The site on this VRR-NUC domain-containing protein posed a mixed chemical problem. Its strands offered aromatic and aliphatic side chains, while the adjoining helices and loop were rich in carboxylates and amides. A binder had to cover nonpolar surface without leaving polar groups stripped of water and lacking a partner.

Target sequence: MREAVVENKLRNATKQRGGIALKFTSPGLAGVPDRLIILPGEKYAFVEVKRPGGKTRPIQKIRHQQLRNLGCKVYILDHPDNITDILNEIQAV

Starting antibody Fv: VH: EVQLVQSGAEVKKPGSSVKVSCKASGGDYTQPKYSWVRQAPGQGLEWMGGISTTLGTANYAQKFQGRVTITADESTSTAYMELSSLRSEDTAVYYCARYDIRGEYAVSWGQGTLVTVSS VL: NFMLTQPHSVSESPGKTVTISCTRSSGNIGDDSVYWYQQRPGSAPTTVIYRNSNRPSGVPDRFSGSIDSSSNSASLTISGLKTEDEADYYCQSSDYRIRVAVFGGGTKLTVL

Backbone model:
Amino acid sequence: MREAVVENKLRNATKQRGGIALKFTSPGLAGVPDRLIILPGEKYAFVEVKRPGGKTRPIQKIRHQQLRNLGCKVYILDHPDNITDILNEIQAV
Amino acid sequence: EVQLVQSGAEVKKPGSSVKVSCKASGGDYTQPKYSWVRQAPGQGLEWMGGISTTLGTANYAQKFQGRVTITADESTSTAYMELSSLRSEDTAVYYCARYDIRGEYAVSWGQGTLVTVSS
Amino acid sequence: NFMLTQPHSVSESPGKTVTISCTRSSGNIGDDSVYWYQQRPGSAPTTVIYRNSNRPSGVPDRFSGSIDSSSNSASLTISGLKTEDEADYYCQSSDYRIRVAVFGGGTKLTVL
């Protein structure tokens, strides 16, 4: 299963919840997550999309930890079956 | 595959407390959730509470609210459950379960910890 | 929060197919993932179905899971029953809004 299939399913599931899955880039800072997910009620998280079996690169691990240290949530999504659980966690109070 | 090893069996007196540990090993997952589930003799599985390390907070079943404390130490990959004000009906096998939202393994189970509450 | 209702027991002959139901009392079965656990006597539970319909590595493909929005239920189906399938089976779901998990009461499967 290709990364693009997983990413498209994430975007659609986010949209069905009334949210948006923004493509996230930072030209001057390598390793940022692929997507910023925003759901109603100011619920947001970063999501790194991988194909099944894909590994997080070292620069990505550093960047993810930096974001978590700032209080942000960062998820790794490597299979569409995990989308419901991830979106549920983002929406949880 | 993640393996969960729990602390050993305990015999406790009514009114005391017990703290059970659950150490995870293996796997490449950084967003664990832990649940604690108990099973009294001859009975079914009963959820007590859990902790999301991503959210940094624990939640408890109403029945145990005020008596149970669930924590996790990410540096040692260990979850803990403490149950206070023990009663004879708290005699049960206590299981930890680790939820993995990545890969193919959704829930790994520990071997269980028998806690016997007797006078 | 909601309850998950399972039959207390089911039985069937080796080689046959059994279906164990798990009905959610309120809310929607599709709002949260459903898990199925097998527990043999004296042993810890093991996962046979996760996220509604997925099998962990090592679980035979004769185990299958599904959900049905119209009946607000989940089902575990075991085809080609073997005597080793004799166990207790639990469904589990959650209410993500209040962050609680819910287990069904369990179903004792007897293979005759």

Every structure and outcome described here was computed, and binding was never measured. Each step altered the running best and was compared with it. Numbering is sequential along each chain and follows no antibody scheme. Binder residues are marked VH or VL, and unmarked residues belong to the target.

## Step 1: VH T54K

The CDR-H2 substitution VH T54K scored below the starting design. It exchanged a small hydroxyl-bearing side chain for a long cationic one, but neither design could be placed reliably on the target, so no contact explained the result.

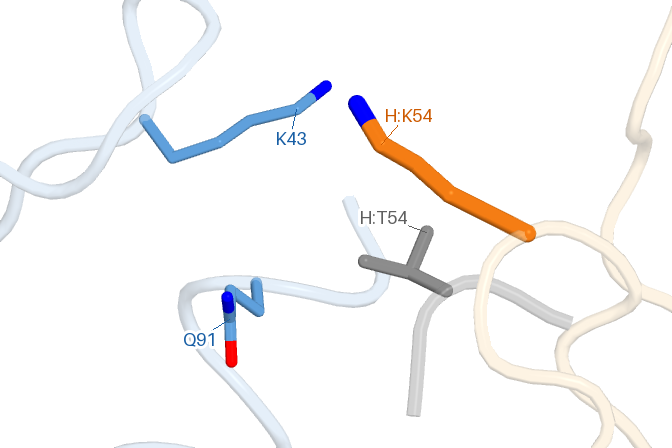
VH T54K near target Lys43 and Gln91, with the old binder laid onto the new pose, the old side chain gray, the new one orange and target residues blue. Each close-up shows one of several predicted models, with close polar atoms joined by dashes; a bond that most other predictions lack is treated as absent in the text.

## Step 2: VH G103T

Predicted binding was reduced by VH G103T in CDR-H3. A β-branched residue restricts the backbone more than glycine does, but with both poses uncertain, this remained only a possible cause.

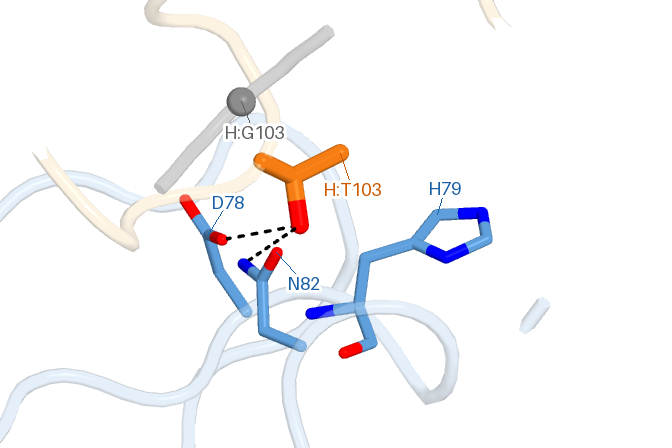
VH G103T beside target Asp78, His79 and Asn82.

## Step 3: VH Q31R/Y99S

VH Q31R/Y99S scored below the starting design. The pair added a charge to CDR-H1 and removed an aromatic ring from CDR-H3. No dependable pose emerged, and the two effects could not be separated.

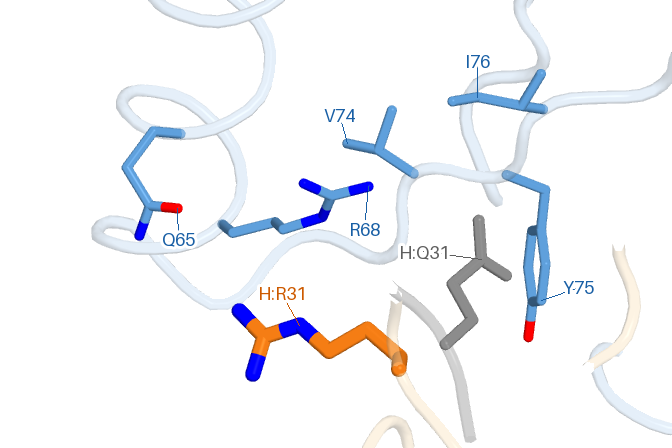
VH Q31R with target Gln65, Arg68, Val74, Tyr75 and Ile76.

## Step 4: VH I101L

VH I101L in CDR-H3 greatly improved predicted binding and became the running best. The previously uncertain complex now had a defined pose, with the leucine resting against target Tyr75 and Asp85. Because the two residues are isomers, shape was the likely cause: branching farther from the backbone may have let the side chain fit between strand and helix.

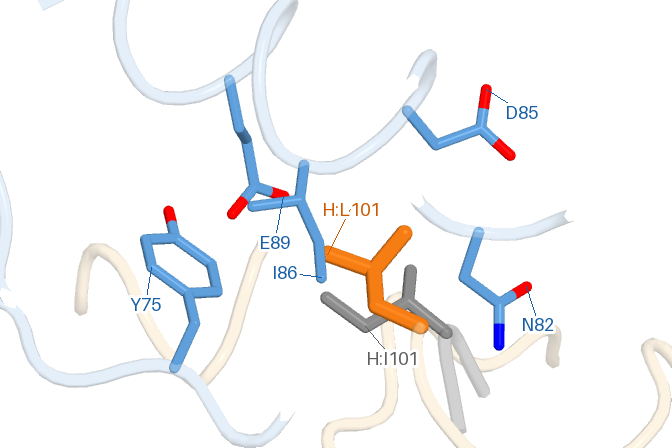
VH I101L among target Tyr75, Asn82, Asp85, Ile86 and Glu89.

## Step 5: VL R99W

With VL R99W in CDR-L3, the modelled interaction got much weaker. The arginine had lain against target Ala92, whereas tryptophan only grazed Glu89, and VL Arg51 lost its hydrogen bond to the Asp81 backbone. A rigid, neutral ring probably suited this acidic helix less well than a flexible cation.

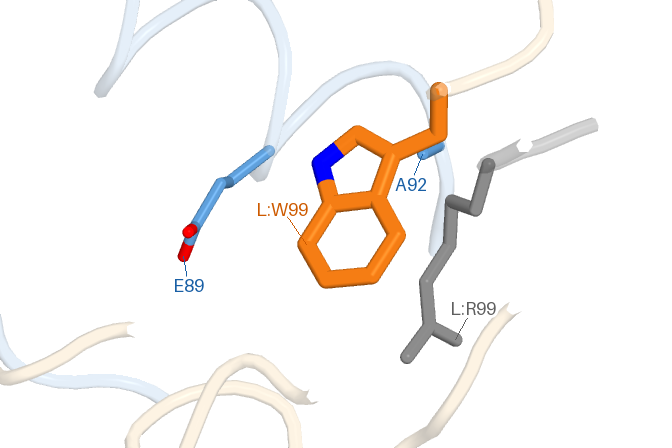
VL R99W near target Glu89 and Ala92.

## Step 6: VH G103S

VH G103S left predicted binding essentially unchanged and was not kept. The glycine backbone had formed hydrogen bonds with target Asp78 and Asn82. Serine instead leaned on His79, and the bond from VL Arg51 to the Asp81 backbone disappeared. The new packing may have roughly offset these losses.

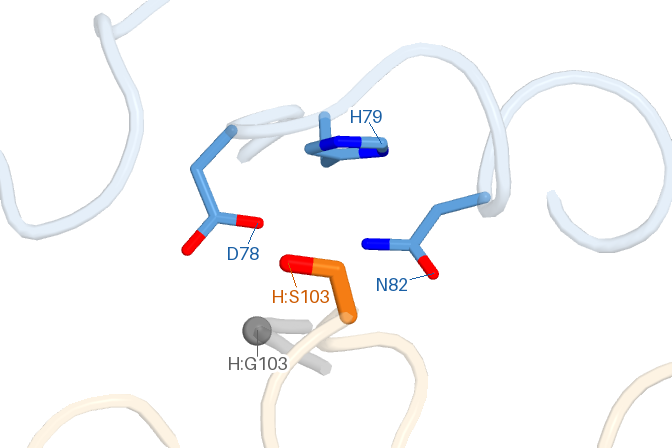
VH G103S beside target Asp78, His79 and Asn82.

## Step 7: VH R102Q

VH R102Q in CDR-H3 was predicted to be very harmful. The arginine had made a salt bridge with target Asp78, packed against Ile76 and Asp78, and hydrogen-bonded to the Gly54 backbone. The glutamine variant had no reliable pose, suggesting that a shorter, neutral side chain could not replace this anchor.

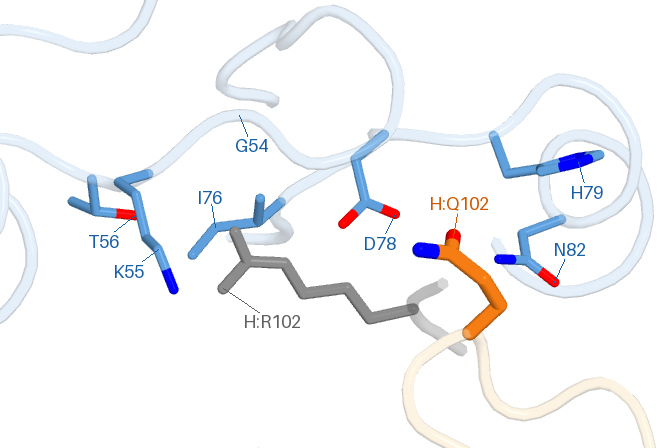
VH R102Q laid onto the earlier design's pose, near target Gly54, Ile76, Asp78 and Asn82.

## Step 8: VH L55K

VH L55K in CDR-H2 scored far below the running best. Leucine had packed against target Lys73 and Glu89, with its backbone hydrogen-bonded to Lys73, while the variant could not be placed with confidence. Lost nonpolar packing and repulsion from Lys73 plausibly outweighed any attraction to Glu89.

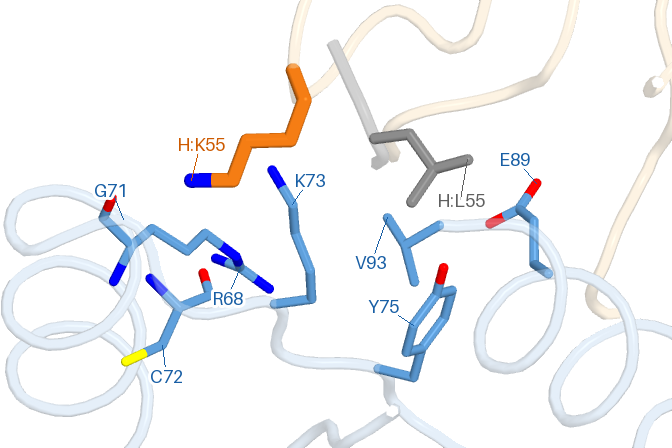
VH L55K laid onto the earlier design's pose, near target Lys73, Tyr75, Glu89 and Val93.

## Step 9: VH D100P

The modelled interaction got stronger with VH D100P, which was carried forward. The aspartate had only brushed target Asn82, and proline made no consistent contact. Elsewhere, VH Glu104 gained a hydrogen bond to His79, and VH Lys33 lost its salt bridge with Glu89. The benefit was probably indirect, from stiffening CDR-H3 or removing negative charge near an acidic surface.

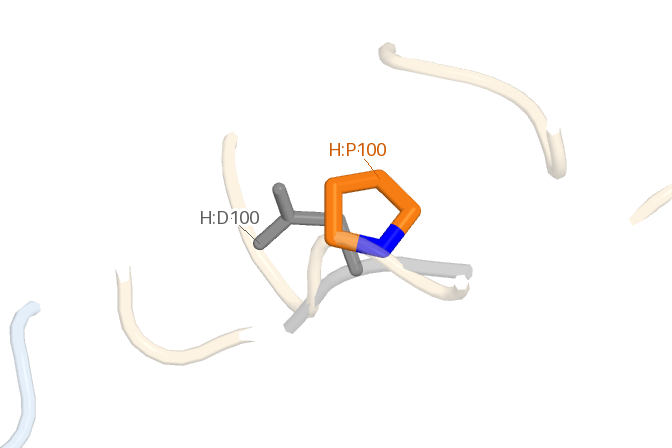
VH D100P, with no target residue close enough to be drawn.

## Step 10: VH T54V/VL R51N

Together, VH T54V/VL R51N improved predicted binding, and both were retained. Valine kept threonine's packing against target Tyr75 and extended it to Lys73. In CDR-L2, asparagine preserved the hydrogen bond to the Asp81 backbone but gave up arginine's packing there and its bond to Asn82.

Elsewhere, VH Leu101 reached Glu89, and hydrogen bonds formed from VH Tyr105 to Asp85 and from VL Tyr50 to Asp81. VH Glu104 lost its bond and packing with His79, and VL Asp31 its backbone bond to Asn88. Better nonpolar coverage of the strand may have helped, but neither substitution could be credited alone.

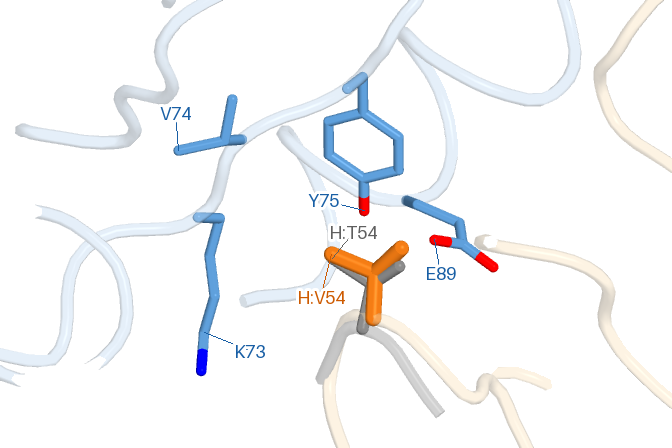
VH T54V with target Lys73, Val74, Tyr75 and Glu89.

## Step 11: VH R102S

Predicted binding was sharply reduced by VH R102S. Serine hydrogen-bonded to target Asp78 and, through its backbone, to Asn82, but the salt bridge and the packing against Ile76 and Asp78 were gone. Contacts also rearranged around Tyr75 and along the helix. As with glutamine, a neutral polar group seemed a poor replacement for arginine's charge and reach.

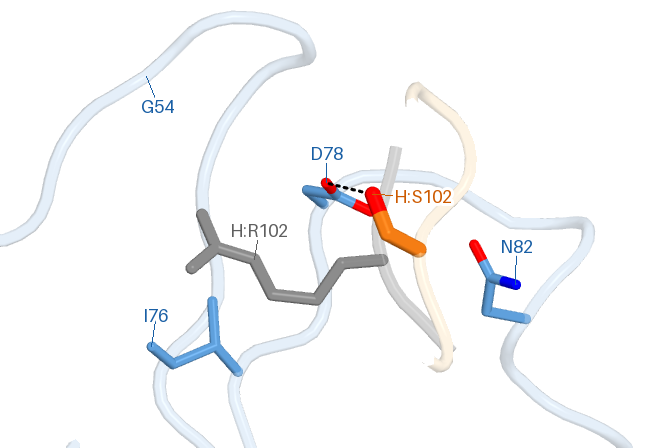
VH R102S near target Gly54, Ile76, Asp78 and Asn82.

## Step 12: VH Q31V

VH Q31V in CDR-H1 made the modelled interaction much weaker. Glutamine had lain across target Tyr75 and Ile76 and hydrogen-bonded to the Ile76 backbone. With valine the pose became uncertain, perhaps because a short, branched hydrocarbon could not satisfy the strand's exposed backbone.

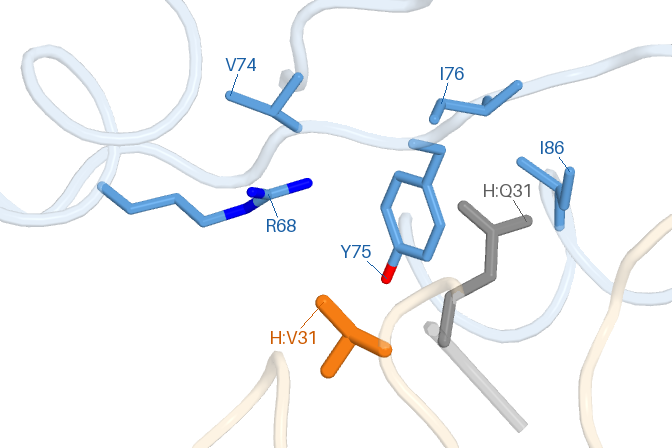
VH Q31V with target Arg68, Val74, Tyr75, Ile76 and Ile86.

## Step 13: VL N54D

VL N54D in CDR-L2 scored far below the running best. Asparagine had made only marginal contact with target Asp81, but aspartate put a like charge beside it. Packing against Glu89 also passed from VH Leu101 to VH Lys33. Since the side chain hardly changed in size, repulsion was the likeliest explanation.

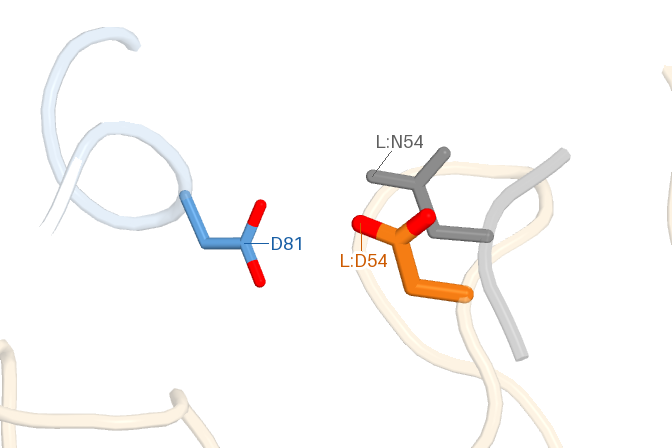
VL N54D beside target Asp81.

## Step 14: VH E104P

VH E104P in CDR-H3 was predicted to be helpful and entered the running best. Glutamate had scarcely reached target His79, whereas proline packed against it. VL Asp31 regained its backbone bond to Asn88, and VL Ser33 bonded to Asp85 as VH Tyr105 let go. VH Lys33 replaced VH Leu101 against Glu89. Ring packing, a stiffer loop and less negative charge could each have contributed.

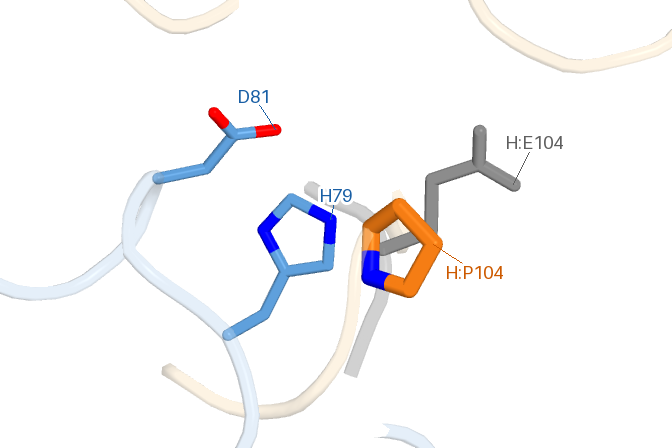
VH E104P near target His79 and Asp81.

## Step 15: VH Y29D

VH Y29D in CDR-H1 was predicted to be harmless but brought no clear gain, and it was not retained. Neither residue engaged the target consistently, which probably explained the tolerance. VH Leu55 picked up packing against Val93 without evident benefit.

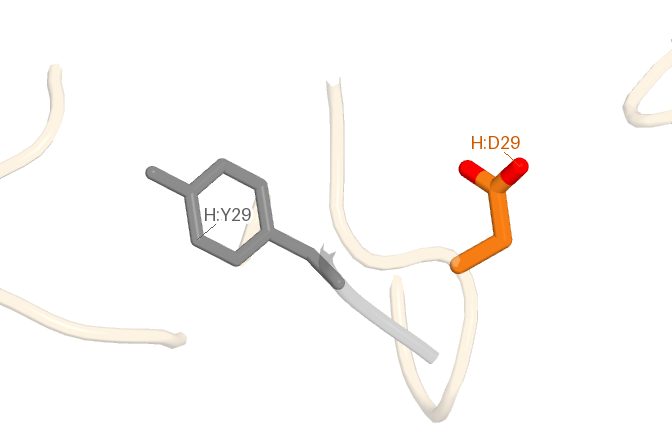
VH Y29D, with no target residue near enough to be shown.

## Step 16: VH Q31N/R102S

Predicted binding was reduced with VH Q31N/R102S. Asparagine kept the packing against target Tyr75 and the bond to the Ile76 backbone, while packing against Ile76 passed to VH Thr30. Serine only skimmed Asp78 and Asn82, forfeiting arginine's salt bridge and packing. Step 11 pointed to the serine as the likely cause, although the asparagine was never tested alone.

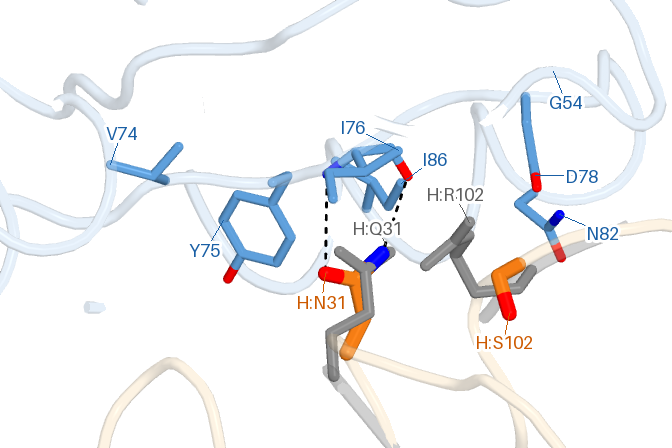
VH Q31N/R102S with target Tyr75, Ile76, Asp78 and Asn82.

## The overall best design

The design from step 14 ranked highest and scored far above the start. It carried VH T54V/D100P/I101L/E104P and VL R51N, and its interface was predicted with confidence.

Final Fv sequence: VH: EVQLVQSGAEVKKPGSSVKVSCKASGGDYTQPKYSWVRQAPGQGLEWMGGISTVLGTANYAQKFQGRVTITADESTSTAYMELSSLRSEDTAVYYCARYPLRGPYAVSWGQGTLVTVSS VL: NFMLTQPHSVSESPGKTVTISCTRSSGNIGDDSVYWYQQRPGSAPTTVIYNNSNRPSGVPDRFSGSIDSSSNSASLTISGLKTEDEADYYCQSSDYRIRVAVFGGGTKLTVL

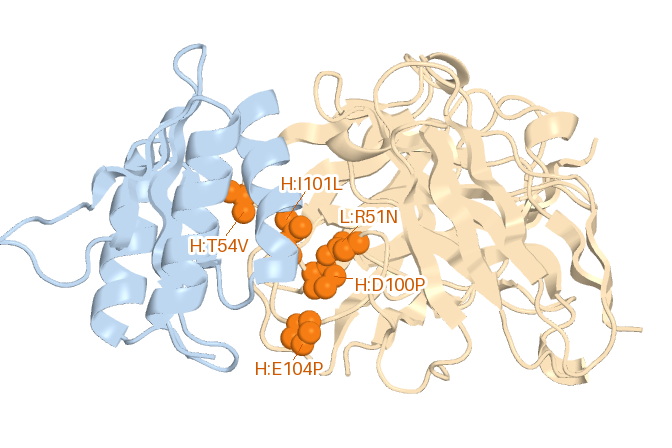
The whole final complex, with the target pale blue, the binder pale orange and side chains that differ from the start as orange spheres.

## What the predictions favored

Along the target's strand and loop, the predictions favored a long cation at VH 102 to pair with Asp78 and cover Ile76, and an amide at VH 31 to bond with the Ile76 backbone. Aliphatic side chains suited the neighboring surface: VH Leu55 against Lys73 and Glu89, VH Leu101 against Asp85, and VH Val54, tested only in a pair, against Lys73 and Tyr75. Prolines were preferred to acids at VH 100 and 104, while VH Gly103 offered its backbone to Asp78 and Asn82.

The helix was met largely by polar groups. VL Asn51 and VL Asn54 bonded to Asp81, VL Ser33 and VL Tyr35 to Asp85, VL Asp31 and VL Asp32 to Asn88, and VH Ser52 to Glu89. VL Tyr96 and VL Arg99 covered its far end.

The predictions argued most strongly against placing like charges together, as with aspartate at VL 54 or lysine at VH 55. They also disfavored neutral replacements for VH Arg102, β-branched residues at VH 31 and 101, and tryptophan at VL 99.